Biochemist: Which surface does this minibinder cover on its target, the acyl dehydratase from Micrococcus terreus?

The target is: MLTGSFRDLQVGQVQGSRSKVLSQDVIEAFAEISEDRHPLHLDEQYAADHRFGRRIAHGALLISTFLGLVELDPRHFVAFYGIDRLRFIGPTFSGDTIHAETEVVSIEPRPRDGGEPESAVVTYTATVFTQRDEPVMVGQFKILAH

The 90-residue starting binder is: SQKMLLMRFLRLFVEFVDDNWDAFVDYYNKHMKGVTDPDEVAEKLFKLAESQGEDGKKKAKEMKKLWAKMNKKTKKKVYNFIKFLGDNAN

Here is the predicted structure of the unmutated complex.
């Protein structure tokens, strides 16, 4: 996602992420951290009776895991700026492996008085896929970068 | 690549639905629910988008271009996303 200066990015540039297994242990750890203990994520019988049929990862776990799987070079990353148009578009079952693909949509340099821009707001479209190449999350992620 | 076509289509689709949620839900329930042919669902989506002003027409034009380049497997994935969103909106 950001492996160097924003000046090295081009609109339309696509990057893949590392993969991660969202095991039930991972889901339970996130439930502890977030205090989101809804039975859809944790209770096998409740999930079996639900329309998905199996326990699923939290939507928020997908967001958090996505941000951990992409590269944000600490020398050039300034801040997470925002998320727009985020949709969860399929279930992520317990035990699924996810990865992300990002595309640079825009690079908006932040002007300086009389000088060259030192930072930019970079907007990415991000899609999270399962091991079946089924997308489960889509959104626009904005970062402030050097 | 087919994955890139899918990503770009989904971006446009989500932008459209986000801006036109009530229209999408109503139209899905009346005209798209139960349709199993991905090309038929896509055509209905494009007609809906074309009815939603100049921005919708612009998005429909771009989505049509991407759709024309997709293989059957990728089209089915798009169909599954439209169906998932529409079925879960009720």
């Amino acid at each position: 996602m950001l492996t160097g200066s924003f000046r090295d990015l081009q609109v339309g540039q696509v990057q893949g992420s590392r993969s991660k297994v969202l095991s039930q242990d991972v889901i339970e750890a996130f439930a502890e951290i977030s205090e989101d203990r809804h039975p859809l994520h944790l209770d096998e019988q409740y999930a079996a009776d639900h329309r998905f049929g199996r326990r699923i990862a939290h939507g928020a776990l997908l967001i958090s895991t996505f941000l951990g799987l992409v590269e944000l070079d600490p020398r050039h990353f300034v801040a997470f700026y925002g998320i727009d148009r985020l949709r969860f578009i399929g279930p992520t079952f317990s035990g699924d492996t996810i990865h992300a693909e990002t595309e640079v949509v825009s690079i908006e340099p932040r002007p300086r008085d009389g000088g060259e821009p030192e930072s930019a707001v970079v907007t990415y479209t991000a899609t999270v896929f399962t091991q079946r190449d089924e997308p489960v999350m889509v959104g626009q992620f904005k970062i402030l970068a050097h | 690549s087919q994955k890139m076509l899918l990503m770009r289509f989904l971006r446009l689709f989500v932008e459209f639905v986000d801006d036109n949620w009530d229209a999408f839900v109503d139209y899905y329930n009346k005209h798209m629910k139960g349709v199993t042919d991905p090309d038929e669902v896509a055509e209905k989506l494009f007609k809906l988008a074309e009815s939603q002003g100049e921005d919708g027409k612009k998005k429909a034009k771009e989505m049509k271009k991407l759709w024309a380049k997709m293989n059957k497997k990728t089209k089915k994935k798009v169909y599954n996303f439209i169906k998932f969103l529409g079925d879960n909106a009720n």

Structural biologist: It covers a set of strands and their flanking loops, where hydrophobic side chains mix with charged ones. The binder's helix 1 lies across the strands, and helix 5 meets the loops. These structures and all the binding changes are computed predictions, not observations.

Biochemist: The binder's Lys3, in helix 1, hydrogen-bonds to target His99, rests against Glu101 and Phe129, and forms a salt bridge with Asp133. After K3E, is binding predicted to be more or less avid?

Structural biologist: Less avid, the prediction suggests, so the starting design remains the parent. No reliable bound arrangement emerges. A negative charge between target Glu101 and Asp133 is probably repelled.

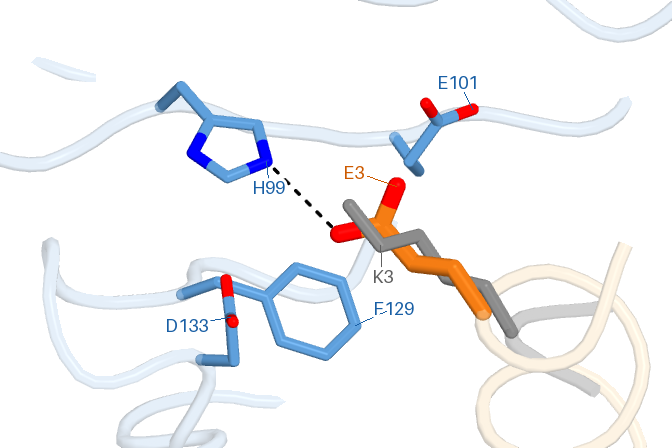
K3E, with the old side chain gray, the new one orange, and target His99, Glu101, Phe129 and Asp133 blue. Throughout, dashed lines are the polar contacts of just the one model drawn; a bond that most other predictions lack is treated as absent in the text.

Biochemist: Binder Phe84, in helix 5, lies against target Phe52, Ile89, Gly90 and Pro91. Does F84D weaken predicted binding?

Structural biologist: No, predicted binding is about unchanged, and the parent stays. Aspartate trades that packing for a salt bridge with target Arg51, which may compensate. Elsewhere, binder Met7 gains contact with target Val14 and Thr127, while binder Lys77 stops packing against target Asp133.

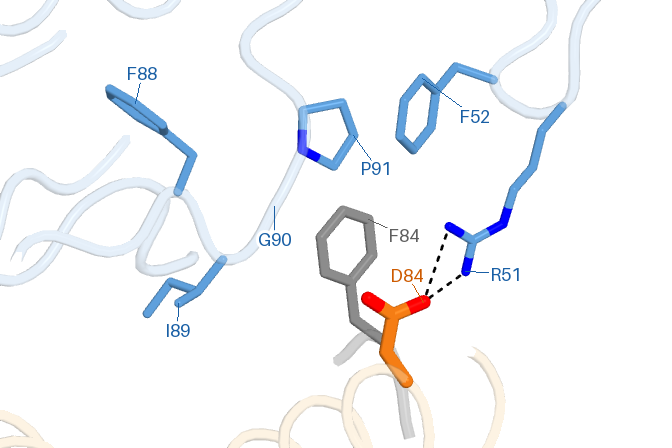
F84D with target Arg51, Phe52, Ile89, Gly90 and Pro91.

Biochemist: Binder Glu15, in helix 1, leans on target Arg85, makes a backbone hydrogen bond with it, and hydrogen-bonds to Gln140. With E15S, is the binder expected to become less sticky?

Structural biologist: Yes, less sticky in the prediction, and its placement becomes uncertain. Serine is probably too short to lie along target Arg85 and reach Gln140.

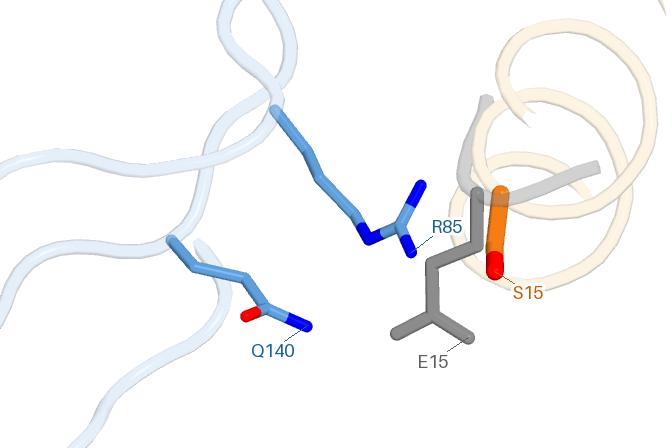
E15S with target Arg85 and Gln140.

Biochemist: Binder Arg8, in helix 1, packs against target Glu103 and pairs with its charge. Is the R8F mutant a weaker or stronger predicted partner?

Structural biologist: Apparently neither, as modelled, so Arg8 stays. Phenylalanine still touches target Glu103, and binder Arg11 takes over the salt bridge, perhaps cushioning the loss. Binder Lys3 also pairs with target Glu101, and binder Met7 reaches target Val14.

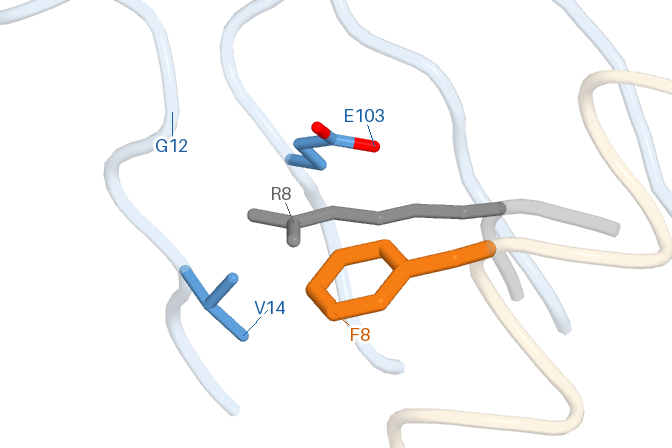
R8F with target Gly12, Val14 and Glu103.

Biochemist: Binder Arg11, in helix 1, lies over the target's strand residues Val105 and Thr125. After R11W, is modelled binding more or less avid?

Structural biologist: Less avid, by the prediction, with no dependable picture of the complex. The rigid indole may fit poorly where a flexible chain lay, and the positive charge is lost too.

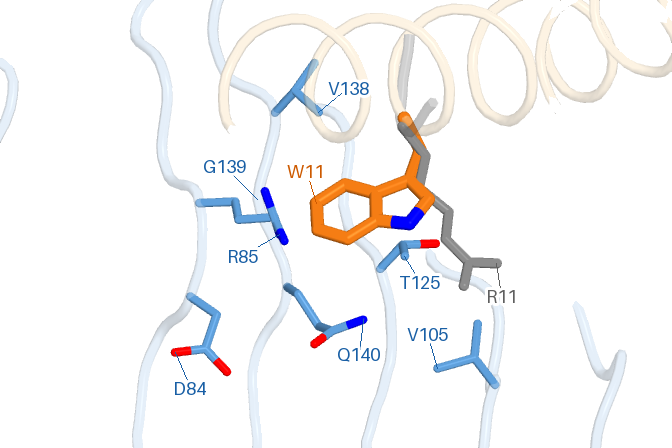
R11W with target Arg85, Val105, Thr125, Val138 and Gln140.

Biochemist: Binder Asp19, in helix 1, forms a salt bridge with target Arg85. Does D19M make a weaker predicted binder?

Structural biologist: Yes, predicted binding is weaker, and the mutant cannot be placed reliably. Methionine has no charge to offer target Arg85, which suggests that this pairing matters.

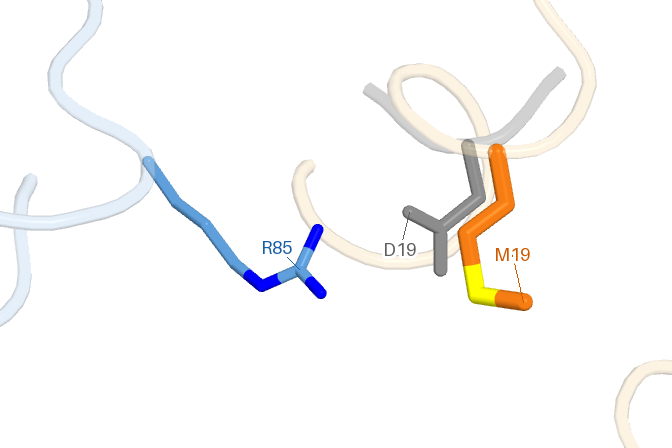
D19M with target Arg85.

Biochemist: Back to binder Phe84, on the target loops around Phe52 and Ile89. With F84M, does the modelled binder become less sticky?

Structural biologist: No, it is predicted to be about equally sticky, and the parent stays. Methionine keeps only target Ile89, while binder Met7 gains target Val14 and Thr125. Together with the aspartate result, this suggests the ring is dispensable in this parent.

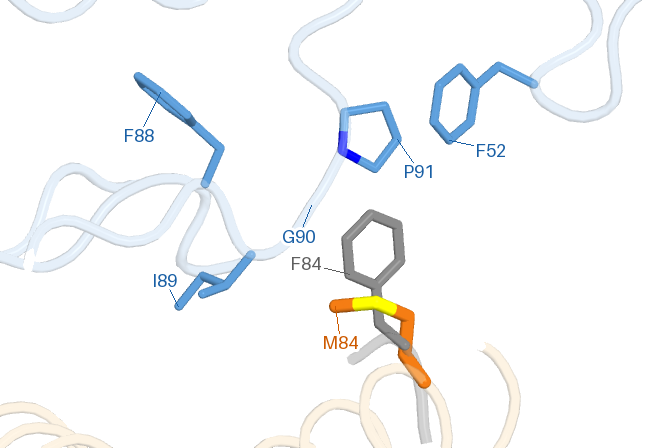
F84M with target Phe52, Phe88, Ile89, Gly90 and Pro91.

Biochemist: The binder's own Val14, in helix 1, nestles against target Arg85, Arg87 and Val138. Is V14L expected to be a weaker or stronger partner?

Structural biologist: Far weaker, the prediction says, and no trustworthy bound structure remains. Leucine is also hydrophobic, but it is longer and branches farther out, so I suspect it crowds a closely fitted site.

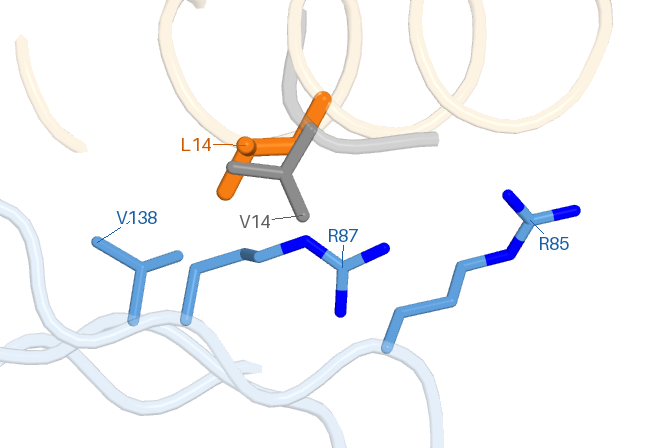
V14L with target Arg85, Arg87 and Val138.

Biochemist: Binder Leu6, in helix 1, touches target Pro135. After L6A, is computed binding more or less avid?

Structural biologist: Much less avid, as computed, with the binder's position unresolved. Alanine probably cannot cover the proline ring, leaving a gap in the hydrophobic packing.

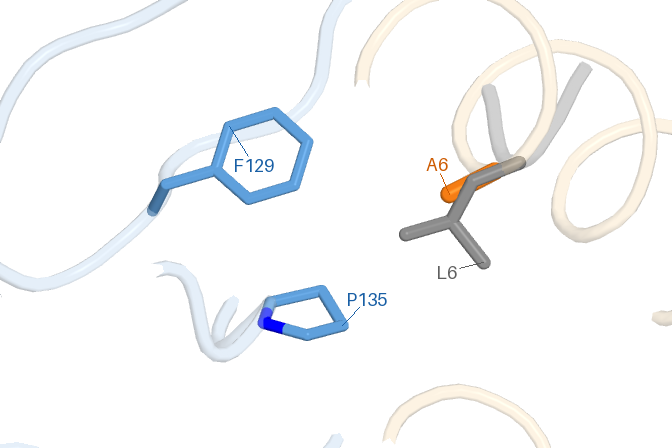
L6A with target Phe129 and Pro135.

Biochemist: Binder Trp21, in helix 2, only grazes target Arg87. Does W21E weaken predicted binding?

Structural biologist: No, predicted binding is essentially unchanged, and Trp21 stays. Glutamate also just brushes target Arg87, and binder Met7 gains target Val14. An opposite charge apparently adds little without a close pairing.

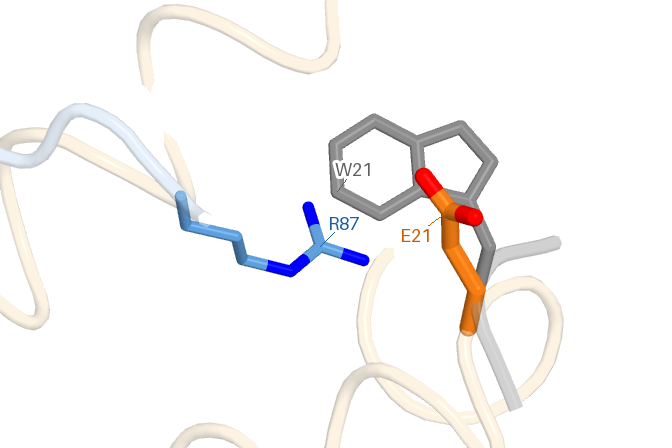
W21E with target Arg87.

Biochemist: Take binder Arg11 again, over target Val105 and Thr125. With R11Q, is the binder expected to be less sticky?

Structural biologist: Yes, less sticky as modelled, and the new contacts cannot be assigned with confidence. Glutamine is not bulky, so lost charge or shorter reach is the likelier cause.

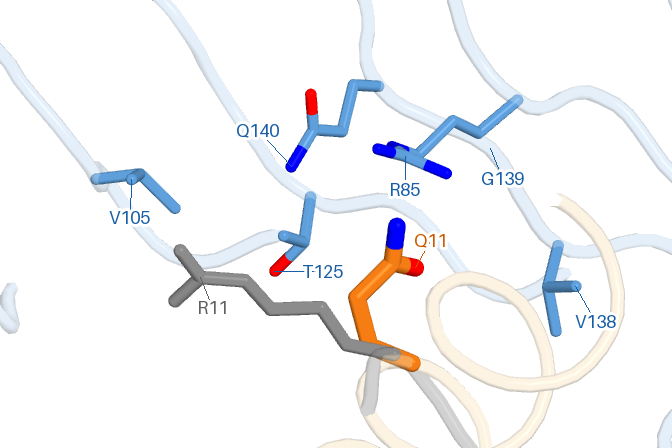
R11Q with target Arg85, Val105, Thr125, Val138 and Gln140.

Biochemist: And R11K, replacing that same arginine over target Val105 and Thr125: a weaker or stronger predicted partner?

Structural biologist: Stronger, the prediction indicates, and this mutant becomes the parent. Lysine touches the same target residues, so contacts alone do not explain the gain. Given tryptophan and glutamine, I infer that the site prefers a long, flexible, positive side chain, with lysine's smaller tip fitting more easily.

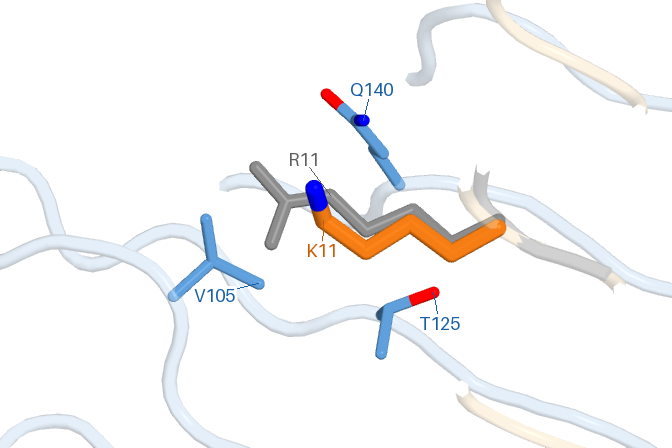
R11K with target Val105, Thr125 and Gln140.

Biochemist: In this parent, binder Met4 in helix 1 rests on target Val14. After M4R, is predicted binding more or less avid?

Structural biologist: Apparently neither; computed binding looks unchanged, so Met4 stays. Arginine keeps that contact and adds a hydrogen bond to the backbone of target Gly12. The cost of shedding water may offset the new bond.

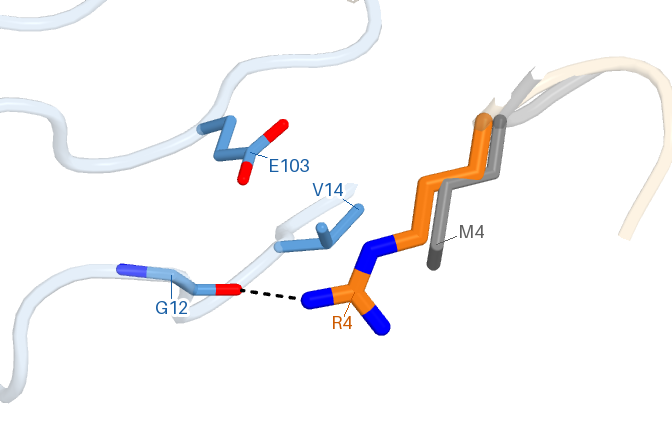
M4R with target Gly12, Val14 and Glu103.

Biochemist: Binder Phe81, in helix 5, sits against target Ile89. Does F81S make a weaker predicted binder?

Structural biologist: No, a far stronger one in the prediction, and the parent now carries R11K+F81S. Serine still touches target Ile89, while binder Phe84 gains target Phe88 and binder Asn88 gains target Phe52. Removing the bulky ring may let helix 5 settle closer to these loops.

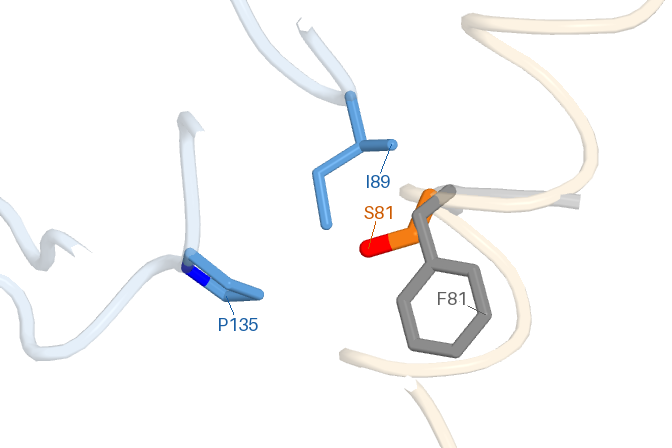
F81S with target Ile89 and Pro135.

Biochemist: Binder Lys3 still meets target His99, Glu101, Phe129 and Asp133. With K3Y, does the modelled binder become less sticky?

Structural biologist: Yes, it is predicted to be less sticky than the parent. Tyrosine lies against target Phe129 and Asp133 and hydrogen-bonds to the latter, but loses His99, Glu101 and the salt bridge. Binder Leu6 gains target Phe129, and binder Met7 exchanges target Thr102 for Val14. As with glutamate, the acidic surroundings seem to call for a positive charge.

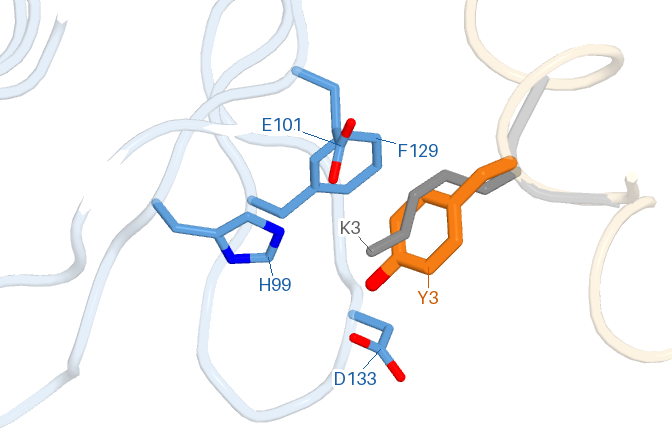
K3Y with target His99, Glu101, Phe129 and Asp133.

Biochemist: Binder Asn80, in helix 5, makes only glancing contact with target Ile89 and Glu134. Is N80R a weaker or stronger predicted partner?

Structural biologist: Neither, as far as the prediction shows, so Asn80 stays. Arginine forms a salt bridge with target Glu134, while binder Met7 loses target Thr102. A peripheral charge pair may gain little in competition with water.

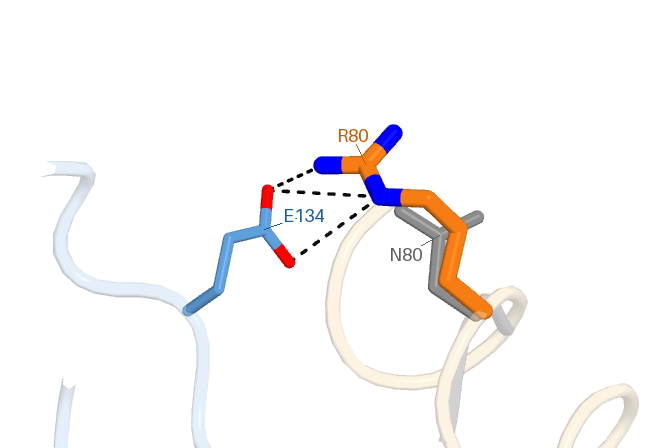
N80R with target Glu134.

Biochemist: Binder Met7, in helix 1, lies against target Glu101, Thr102 and Phe129. After M7I, is computed binding more or less avid?

Structural biologist: Computed binding looks about the same, and Met7 stays. Isoleucine keeps target Glu101 and Phe129 and swaps Thr102 for Thr127. Binder Lys3 shifts its salt bridge from target Asp133 to Glu101, and binder Leu10 loses target Val138. These exchanges may roughly cancel.

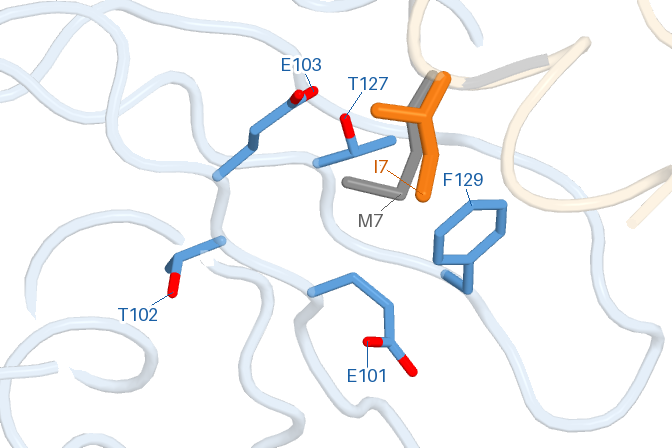
M7I with target Glu101, Thr102, Glu103, Thr127 and Phe129.

Biochemist: Which design comes out best overall?

Structural biologist: R11K+F81S, which is predicted to bind far better than the starting design and has a confidently modelled interface.

Its sequence is: SQKMLLMRFLKLFVEFVDDNWDAFVDYYNKHMKGVTDPDEVAEKLFKLAESQGEDGKKKAKEMKKLWAKMNKKTKKKVYNSIKFLGDNAN

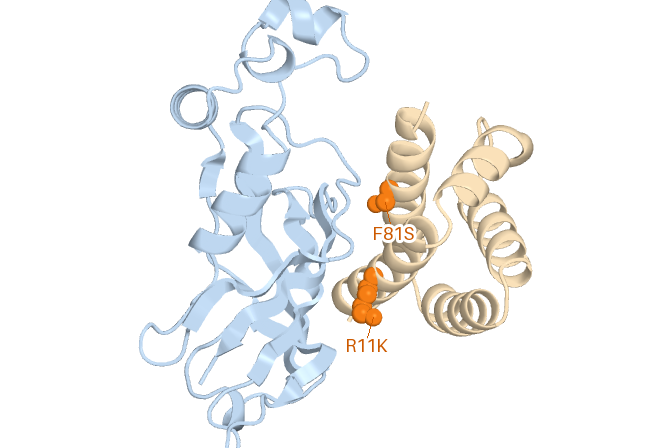
The whole final complex, with the target pale blue, the binder pale orange and the R11K+F81S side chains as orange spheres.

Biochemist: What does this target want from a binder, then?

Structural biologist: The predictions favor a helix 1 that matches both charge and shape. For charge, that means binder Lys3 beside target Glu101 and Asp133, and binder Glu15 and Asp19 around target Arg85. For shape, it means binder Leu6 on target Pro135, a compact valine at binder position 14, and a slender, positive lysine at 11 over target Val105 and Thr125. Binder Leu10 and Asp18 also make contacts, though no mutation tests them.

On helix 5, the predictions favor a small residue at binder position 81, although serine is the only replacement tried. Binder positions 4, 7, 8, 21, 80 and 84 tolerate the mutations tried without clear benefit, even where a hydrogen bond or salt bridge is added. The binder changes to avoid, by these predictions, are removing the positive charge at 3 or 11, removing the acid at 15 or 19, shrinking Leu6 and enlarging Val14.